User: My target is a DUF488 domain-containing protein from Dysgonomonas: MTEIRLKRVYDEFDESDGYRILIDRLWPRGIKKESLKLDLWDKDIAPSTELRKWFHSDQSGNWNEFVVRYIAELRATNALPELVENIRGKKTITLLYGAKDPEHNQAVVLKDELKKRVDPV

My starting nanobody (VHH) is: QLQLQESGPGLVKPSETLSLTCTVSGGSKGITNFFWGWIRQPPGKGLEWIGHILGDLGSKYEPSLENRVTISVDTSKNQFSLKLSSVTAADTAVYYCARVTAGGRFDHRGQGTLVTVSS

Here is the predicted structure of the unmutated complex.
């Protein structure tokens, strides 16, 4: 059973994080490329630039529609199946994200979609 | 399955540039999604880290080699490369390309290629 954790990219590295995946399309501001400890930068799993910009224009008002549109993006490409294949067999996965809101960000949506596919019932 | 294969000349003359290419195949993500590195093993010695790179975002090198080494990526060919200039006999080693993990270790490594620096 795979444990999927969410962590801000700015939070402290811990060896218990397991396989560390950056899920932002852009490199995090203020982090030097060689200083972020990650196993995979999955740029293709991030929301499209258009969707991200639209969401950030009114984050609280746009959340419910963002969830629907982001899931549609995830299902329209091979990015989600490819990520599932990369994490198959790993015990712990940590999704790294830059957003400040811990409840309304793409990592929350992606975690749910991954759990359905990695640990099917 | 992810596979890494080193290629390049096995013999380099002193003062010239050592040039190796690593071809990455079989992975489900592209070369810009991971950190890639070069390590070497001189005869009778342990493994030495040379440096690593994440796509075109930046590189970090062993300080003693920094002025002579360049690691670069060719995304169109799914390759990354090593250039080490002004070589001497001390640069004779088996050279390996590898994928770097978050902990600074290597989870996949090529078979290695011997490069001899000799007149």
């Amino acid at each position: 059973m795979t444990e999927i954790r969410l962590k801000r990219v700015y939070d402290e590295f811990d060896e218990s994080d397991g396989y560390r995946i950056l899920i932002d399309r852009l490199w995090p501001r203020g982090i030097k490329k060689e200083s972020l400890k990650l196993d995979l930068w999955d740029k293709d799993i991030a929301p499209s630039t258009e969707l991200r910009k639209w969401f950030h224009s009114d984050q609280s008002g746009n959340w419910n529609e963002f969830v629907v549109r982001y899931i549609a993006e995830l299902r329209a490409t091979n990015a989600l199946p490819e990520l599932v294949e990369n994490i198959r067999g790993k015990k712990t996965i940590t999704l790294l994200y830059g957003a400040k809101d811990p409840e309304h960000n793409q990592a929350v949506v992606l975690k749910d979609e991954l759990k359905k596919r990695v640990d099917p019932v | 399955q992810l596979q890494l294969q080193e290629s390049g000349p096995g013999l380099v003359k002193p003062s010239e540039t050592l040039s190796l290419t690593c071809t990455v195949s079989g992975g489900s993500k592209g070369i810009t999604n991971f950190f890639w590195g070069w390590i070497r093993q001189p005869p009778g010695k342990g493994l030495e880290w040379i440096g690593h790179i994440l796509g075109d975002l930046g590189s970090k090198y062993e300080p003693s080699l920094e002025n002579r080494v360049t690691i670069s990526v060719d995304t169109s060919k799914n390759q990354f490369s090593l250039k080490l200039s002004s070589v001497t006999a001390a640069d004779t080693a088996v050279y390996y390309c590898a994928r770097v993990t978050a902990g600074g270790r290597f989870d996949h490594r090529g078979q290695g290629t011997l490069v001899t620096v000799s007149s």

Where does it sit on the target?

Reply: Mainly along the target loop from Lys33 to Asp42 and on nearby helix residues. The binder's CDR1 pairs backbones with target Trp41 and reaches Lys43, Glu82 and Asn86. CDR2 rests against target Trp27, Lys33, Glu34 and Trp41, while CDR3 meets target Arg20 and Lys37 through Asp39. Numbering is sequential along each chain, not an antibody scheme. All structures and effects on binding here are computed predictions, not measurements.

User: What is your best estimate: does binder Phe35 to Trp strengthen, weaken or preserve binding?

Reply: It strengthens it, by this prediction. Phe35, in CDR1, lies against target Leu38. Trp keeps that contact and also reaches target Lys33, probably because its larger ring system covers more of the loop. This design becomes the running best.

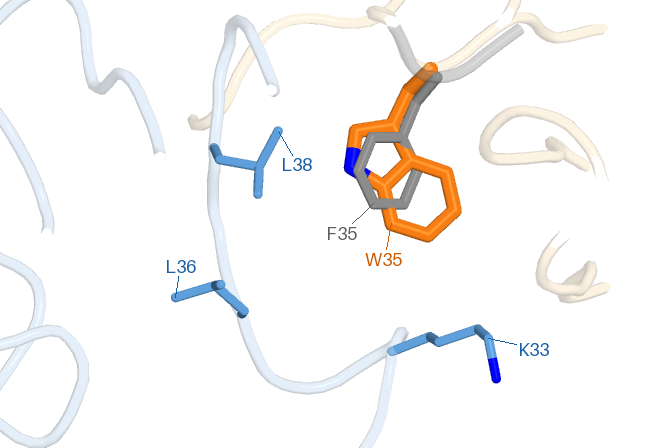
Binder Phe35 to Trp near target Lys33, Leu36 and Leu38, with the old side chain gray, the new one orange and target residues blue. These views use one predicted model apiece and draw its polar contacts as dashes; the description keeps to bonds found in a majority of the models.

User: Will the target be bound less tightly after Lys29 to Phe?

Reply: No, more tightly, as modelled. Lys29 in CDR1 forms salt bridges with target Asp42 and Glu82, whereas Phe rests against both, plus target Leu40 and Asn86. Two hydrogen bonds disappear, from binder Ser28 to target Asn86 and from the binder's Leu57 backbone to target Lys33. Burying a ring apparently outweighs these polar losses. The running best now carries Phe29 and Trp35.

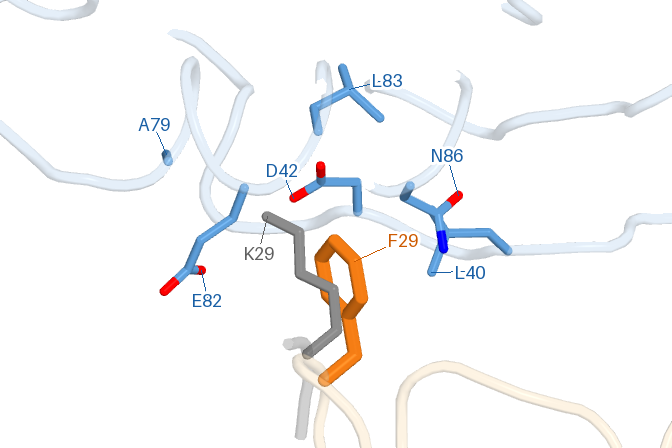
Binder Lys29 to Phe among target Leu40, Asp42, Glu82 and Asn86.

User: Would ordering Ala102 to Leu give me a better binder than I have now?

Reply: No, a far worse one is predicted. Ala102 in CDR3 nestles against target Arg20, Lys37 and Leu38, and its backbone hydrogen-bonds to target Asp39. The Leu design cannot be placed reliably, so its contacts are unknown, but a space suited to a methyl group may be too tight for it.

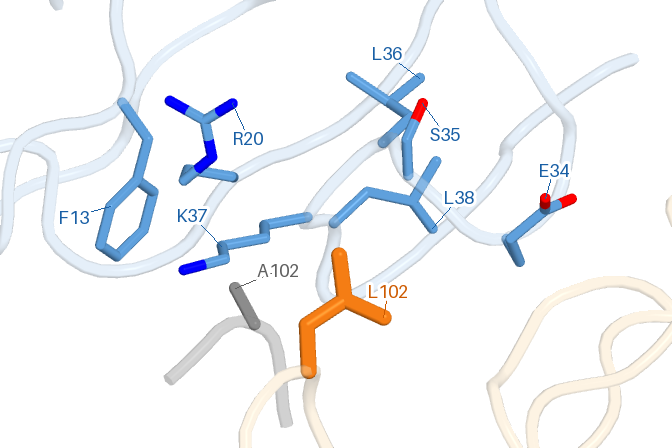
Binder Ala102 to Leu, overlaid on the earlier design's pose, near target Arg20, Lys37 and Leu38.

User: Does Gly103 to Leu strengthen, weaken or preserve binding?

Reply: It roughly preserves it, by this estimate. Gly103 in CDR3 only grazes target Phe13, while Leu lies against Phe13 and Glu15. The added contact brings no clear predicted benefit, so the running best keeps Gly103.

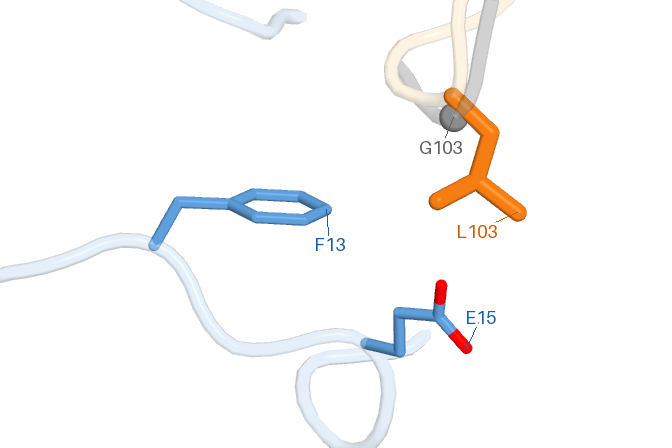
Binder Gly103 to Leu beside target Phe13 and Glu15.

User: Will the target be held less tightly after Phe29 to Leu?

Reply: Yes, much less tightly, according to the prediction. The Phe ring spans target Leu40, Asp42, Glu82 and Asn86, and with Leu no dependable arrangement of the complex emerges. Being hydrophobic seems insufficient here, and the ring's flat shape may matter.

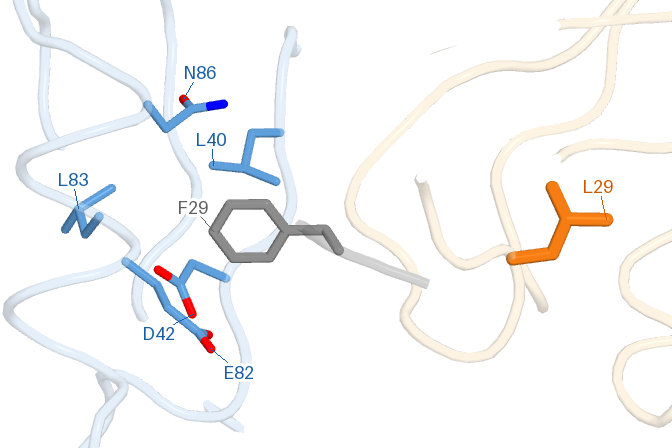
Binder Phe29 to Leu, overlaid on the earlier design's pose, near target Leu40, Asp42, Glu82 and Asn86.

User: Would Phe29 to Gly give me a better binder?

Reply: No, expect a far worse binder. Without a side chain, position 29 merely brushes target Asn86. Binder Trp35 also loses target Lys33 and Glu34, although binder Leu54 gains contact with target Trp41. The ring may therefore help seat the rest of CDR1.

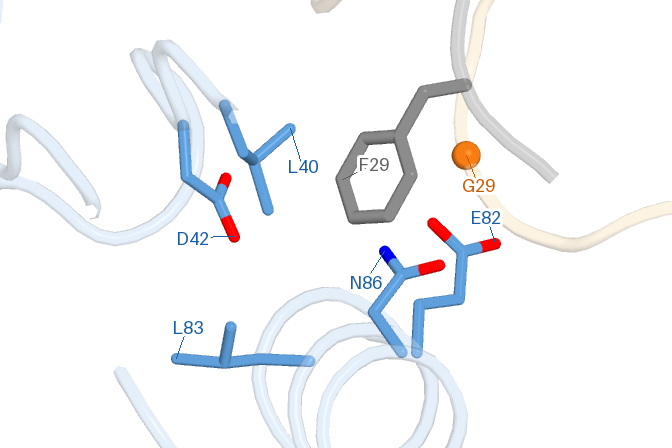
Binder Phe29 to Gly with target Leu40, Asp42, Glu82 and Asn86.

User: What is your estimate for Phe34 to Thr: stronger, weaker or unchanged binding?

Reply: Weaker, by this prediction. Phe34 in CDR1 leans on target Leu40. Thr trades that contact for a hydrogen bond to the backbone of target Asp39, which apparently does not repay the lost nonpolar packing. Phe34 stays.

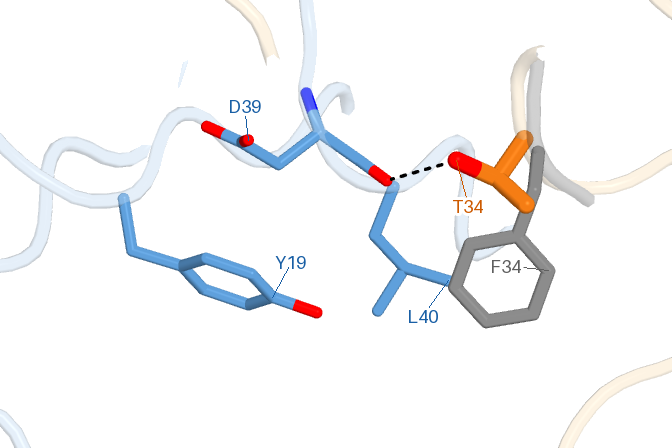
Binder Phe34 to Thr beside target Tyr19, Asp39 and Leu40.

User: Will binding be looser after Ala102 to Gly?

Reply: Yes, it is predicted to be looser. Gly keeps the hydrogen bond to target Asp39 and adds one between its backbone and that of target Leu38, but gives up Ala's packing against target Arg20, Lys37 and Leu38. Elsewhere, binder Leu57 gains target Trp27, and binder Lys60 replaces Trp35 against target Glu34. The methyl group probably fills a small hollow that Gly leaves empty.

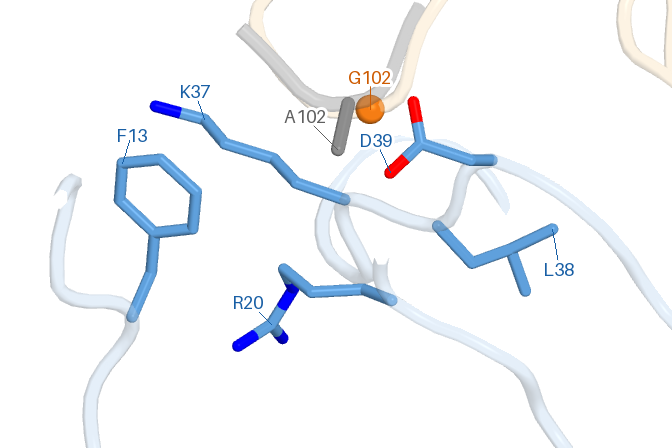
Binder Ala102 to Gly among target Arg20, Lys37, Leu38 and Asp39.

User: Would ordering Trp35 to Ser get me a better binder?

Reply: No, a much worse one, as computed. In the running best, Trp35 covers target Lys33, Glu34 and Leu38. The Ser design has no trustworthy placement, presumably because a short polar side chain cannot replace that broad surface.

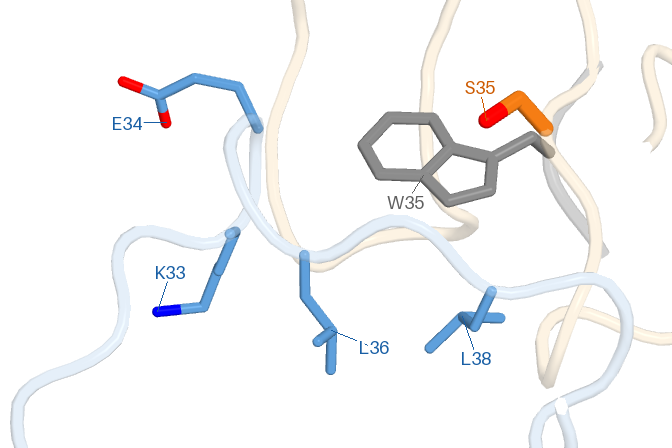
Binder Trp35 to Ser, overlaid on the earlier design's pose, near target Lys33, Glu34 and Leu38.

User: Do you expect Ala102 to Trp to strengthen, weaken or preserve binding?

Reply: I expect it to weaken binding greatly. Trp touches target Phe13, Lys37 and Asp39 and hydrogen-bonds to Asp39, while binder Leu57 gains target Trp27. However, Ala's contacts with target Arg20 and Leu38 vanish. The ring seems too large for Ala's niche and settles elsewhere.

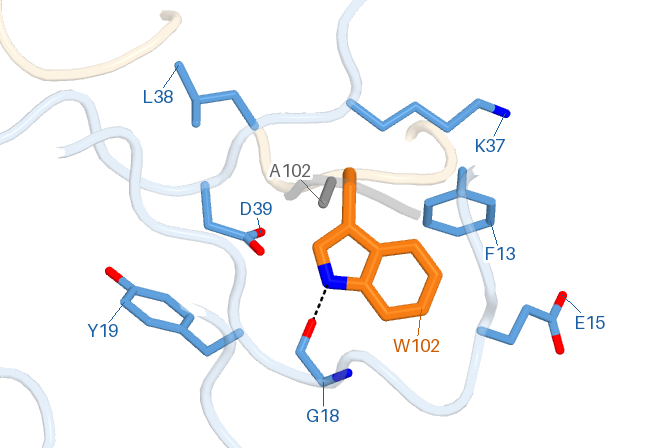
Binder Ala102 to Trp near target Phe13, Lys37, Leu38 and Asp39.

User: Will the target be bound less tightly after Phe29 to Ile?

Reply: Yes, far less tightly, as modelled. This mutation leaves the binder's position uncertain. Like Leu, Ile is branched and aliphatic, and it probably cannot reproduce the ring's fit between target Leu40 and the helix bearing Glu82 and Asn86.

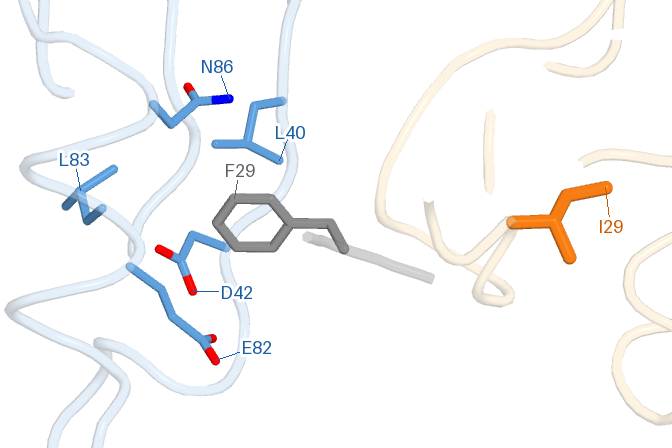
Binder Phe29 to Ile, overlaid on the earlier design's pose, near target Leu40, Glu82 and Asn86.

User: Would Ala102 to Arg improve on the binder I have now?

Reply: No, the prediction is a far worse binder. There is no reliable complex to read contacts from. Arg could crowd the space Ala occupies, and it would bring positive charge near target Arg20 and Lys37. Since uncharged Leu and Trp also fare badly, size is the simpler inference.

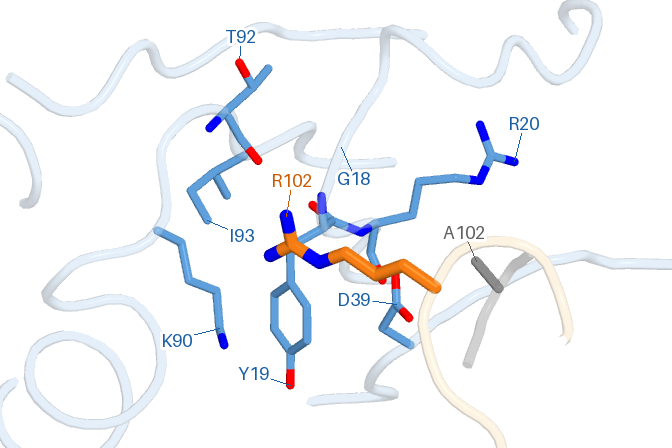
Binder Ala102 to Arg, overlaid on the earlier design's pose, near target Tyr19, Arg20 and Asp39.

User: By your estimate, does Ala102 to Phe strengthen, weaken or preserve binding?

Reply: It weakens it sharply, by this prediction. The backbone hydrogen bond to target Asp39 survives, but the ring lies against target Phe13 instead of Arg20, Lys37 and Leu38. As with Trp, reaching Phe13 appears a poor substitute for Ala's close fit.

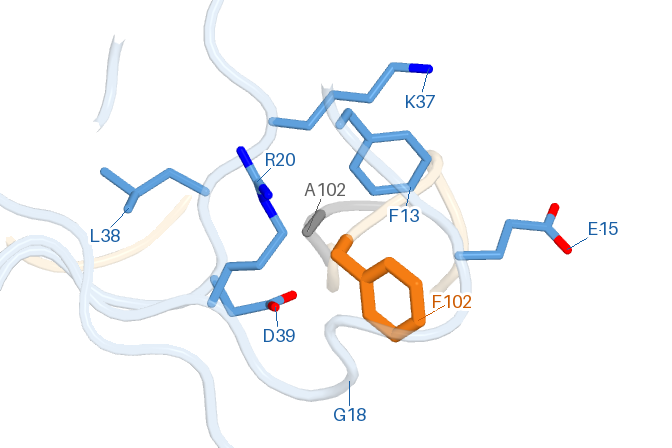
Binder Ala102 to Phe among target Phe13, Arg20, Lys37, Leu38 and Asp39.

User: Will the target be held less tightly after Phe29 to Tyr?

Reply: No, more tightly, as predicted. Tyr keeps the ring against target Leu40, Glu82 and Asn86, and adds hydrogen bonds to target Asp42 and the backbone of target Leu83. Its hydroxyl can both donate and accept, which likely suits this partly polar pocket. Binder Lys60 also gains target Glu34, while binder Trp35 loses target Lys33. The running best now carries Tyr29 and Trp35.

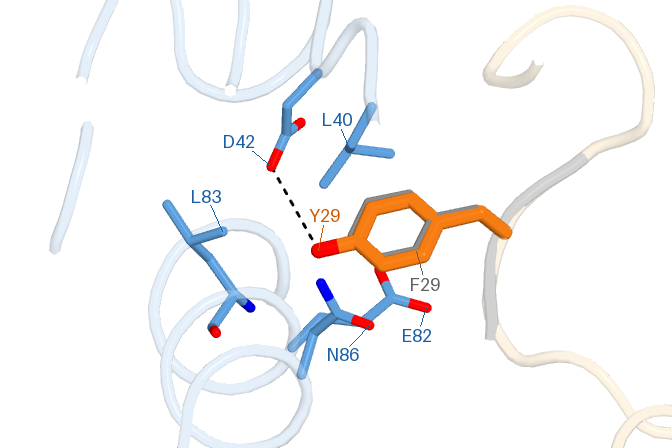
Binder Phe29 to Tyr among target Leu40, Asp42, Glu82, Leu83 and Asn86.

User: Would ordering Phe34 to Ile give me a better binder?

Reply: No, a far worse one is expected. Where Phe presses on target Leu40, Ile only skims Asp39 and Leu40. Binder Ser28 and Tyr29 both lose target Glu82, though binder Trp35 regains target Lys33. Neither Ile nor Thr seems able to replace the ring, and Thr's hydrogen bond may explain its milder setback.

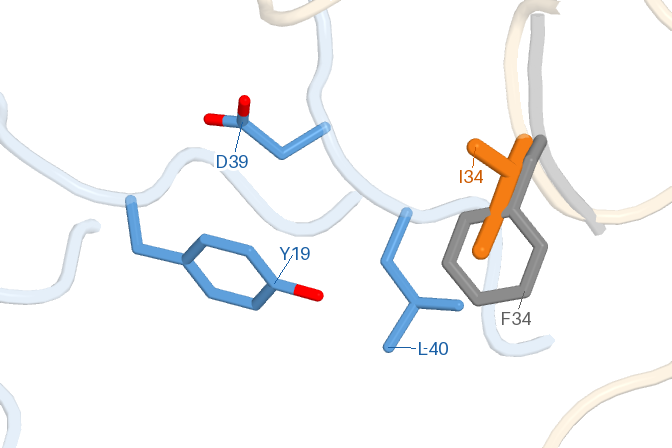
Binder Phe34 to Ile beside target Tyr19, Asp39 and Leu40.

User: Does Asn33 to Phe strengthen, weaken or preserve binding?

Reply: It weakens it greatly, by this estimate. Asn33 in CDR1 pairs its backbone with that of target Trp41 and makes a further hydrogen bond to the same backbone. With Phe, no credible binding position is predicted. Its ring cannot supply Asn's side-chain hydrogen bonding, and its bulk may disrupt the backbone pairing too. Asn33 stays.

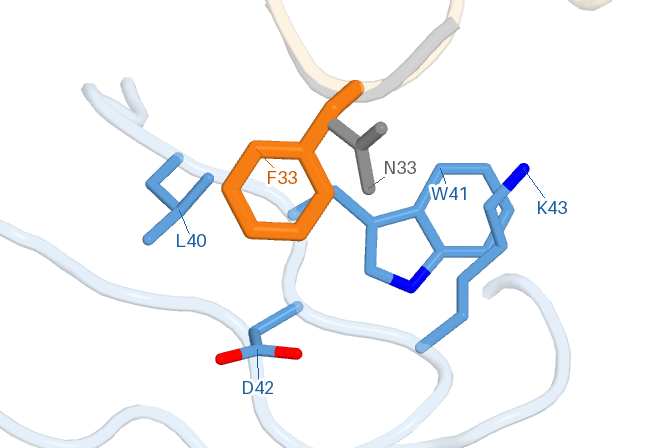
Binder Asn33 to Phe, overlaid on the earlier design's pose, near target Leu40, Trp41, Asp42 and Lys43.

User: Which design is best overall?

Reply: The one combining Lys29 to Tyr with Phe35 to Trp. It is predicted to bind far better than the start, and its interface is modelled with confidence: QLQLQESGPGLVKPSETLSLTCTVSGGSYGITNFWWGWIRQPPGKGLEWIGHILGDLGSKYEPSLENRVTISVDTSKNQFSLKLSSVTAADTAVYYCARVTAGGRFDHRGQGTLVTVSS

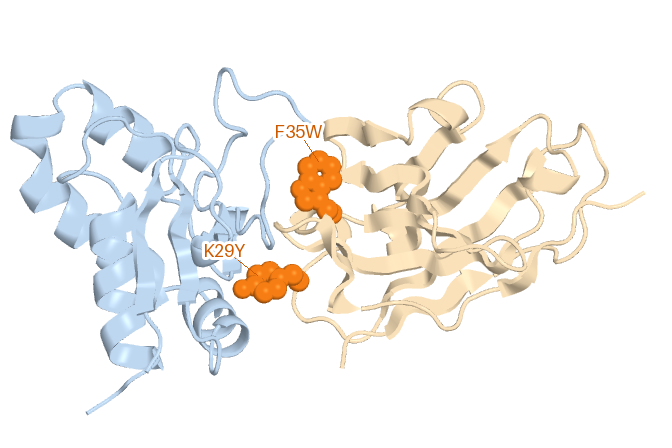
The whole final complex, with the target pale blue, the binder pale orange, and binder Tyr29 and Trp35 as orange spheres.

User: What does this target want from a binder?

Reply: The predictions favor an aromatic CDR1. Binder position 29 does best with Tyr, whose ring sits among target Leu40, Glu82 and Asn86 with hydrogen bonds to Asp42 and Leu83. Position 34 favors Phe against target Leu40, and position 35 favors Trp over target Glu34 and Leu38. They also favor keeping binder Asn33 against the target's Trp41 backbone and, in CDR3, Ala102 against target Arg20, Lys37 and Leu38. Binder Ser28, Thr32, Leu54, Leu57 and Lys60 complete the interface, but their preferences are untested.

The predictions argue against aliphatic or small replacements for the CDR1 rings, against Phe at 33, and against either enlarging Ala102 or removing its methyl group. Close fit appears to matter more than extra contact, since reaching target Phe13 from binder position 102 or 103 brings no predicted gain.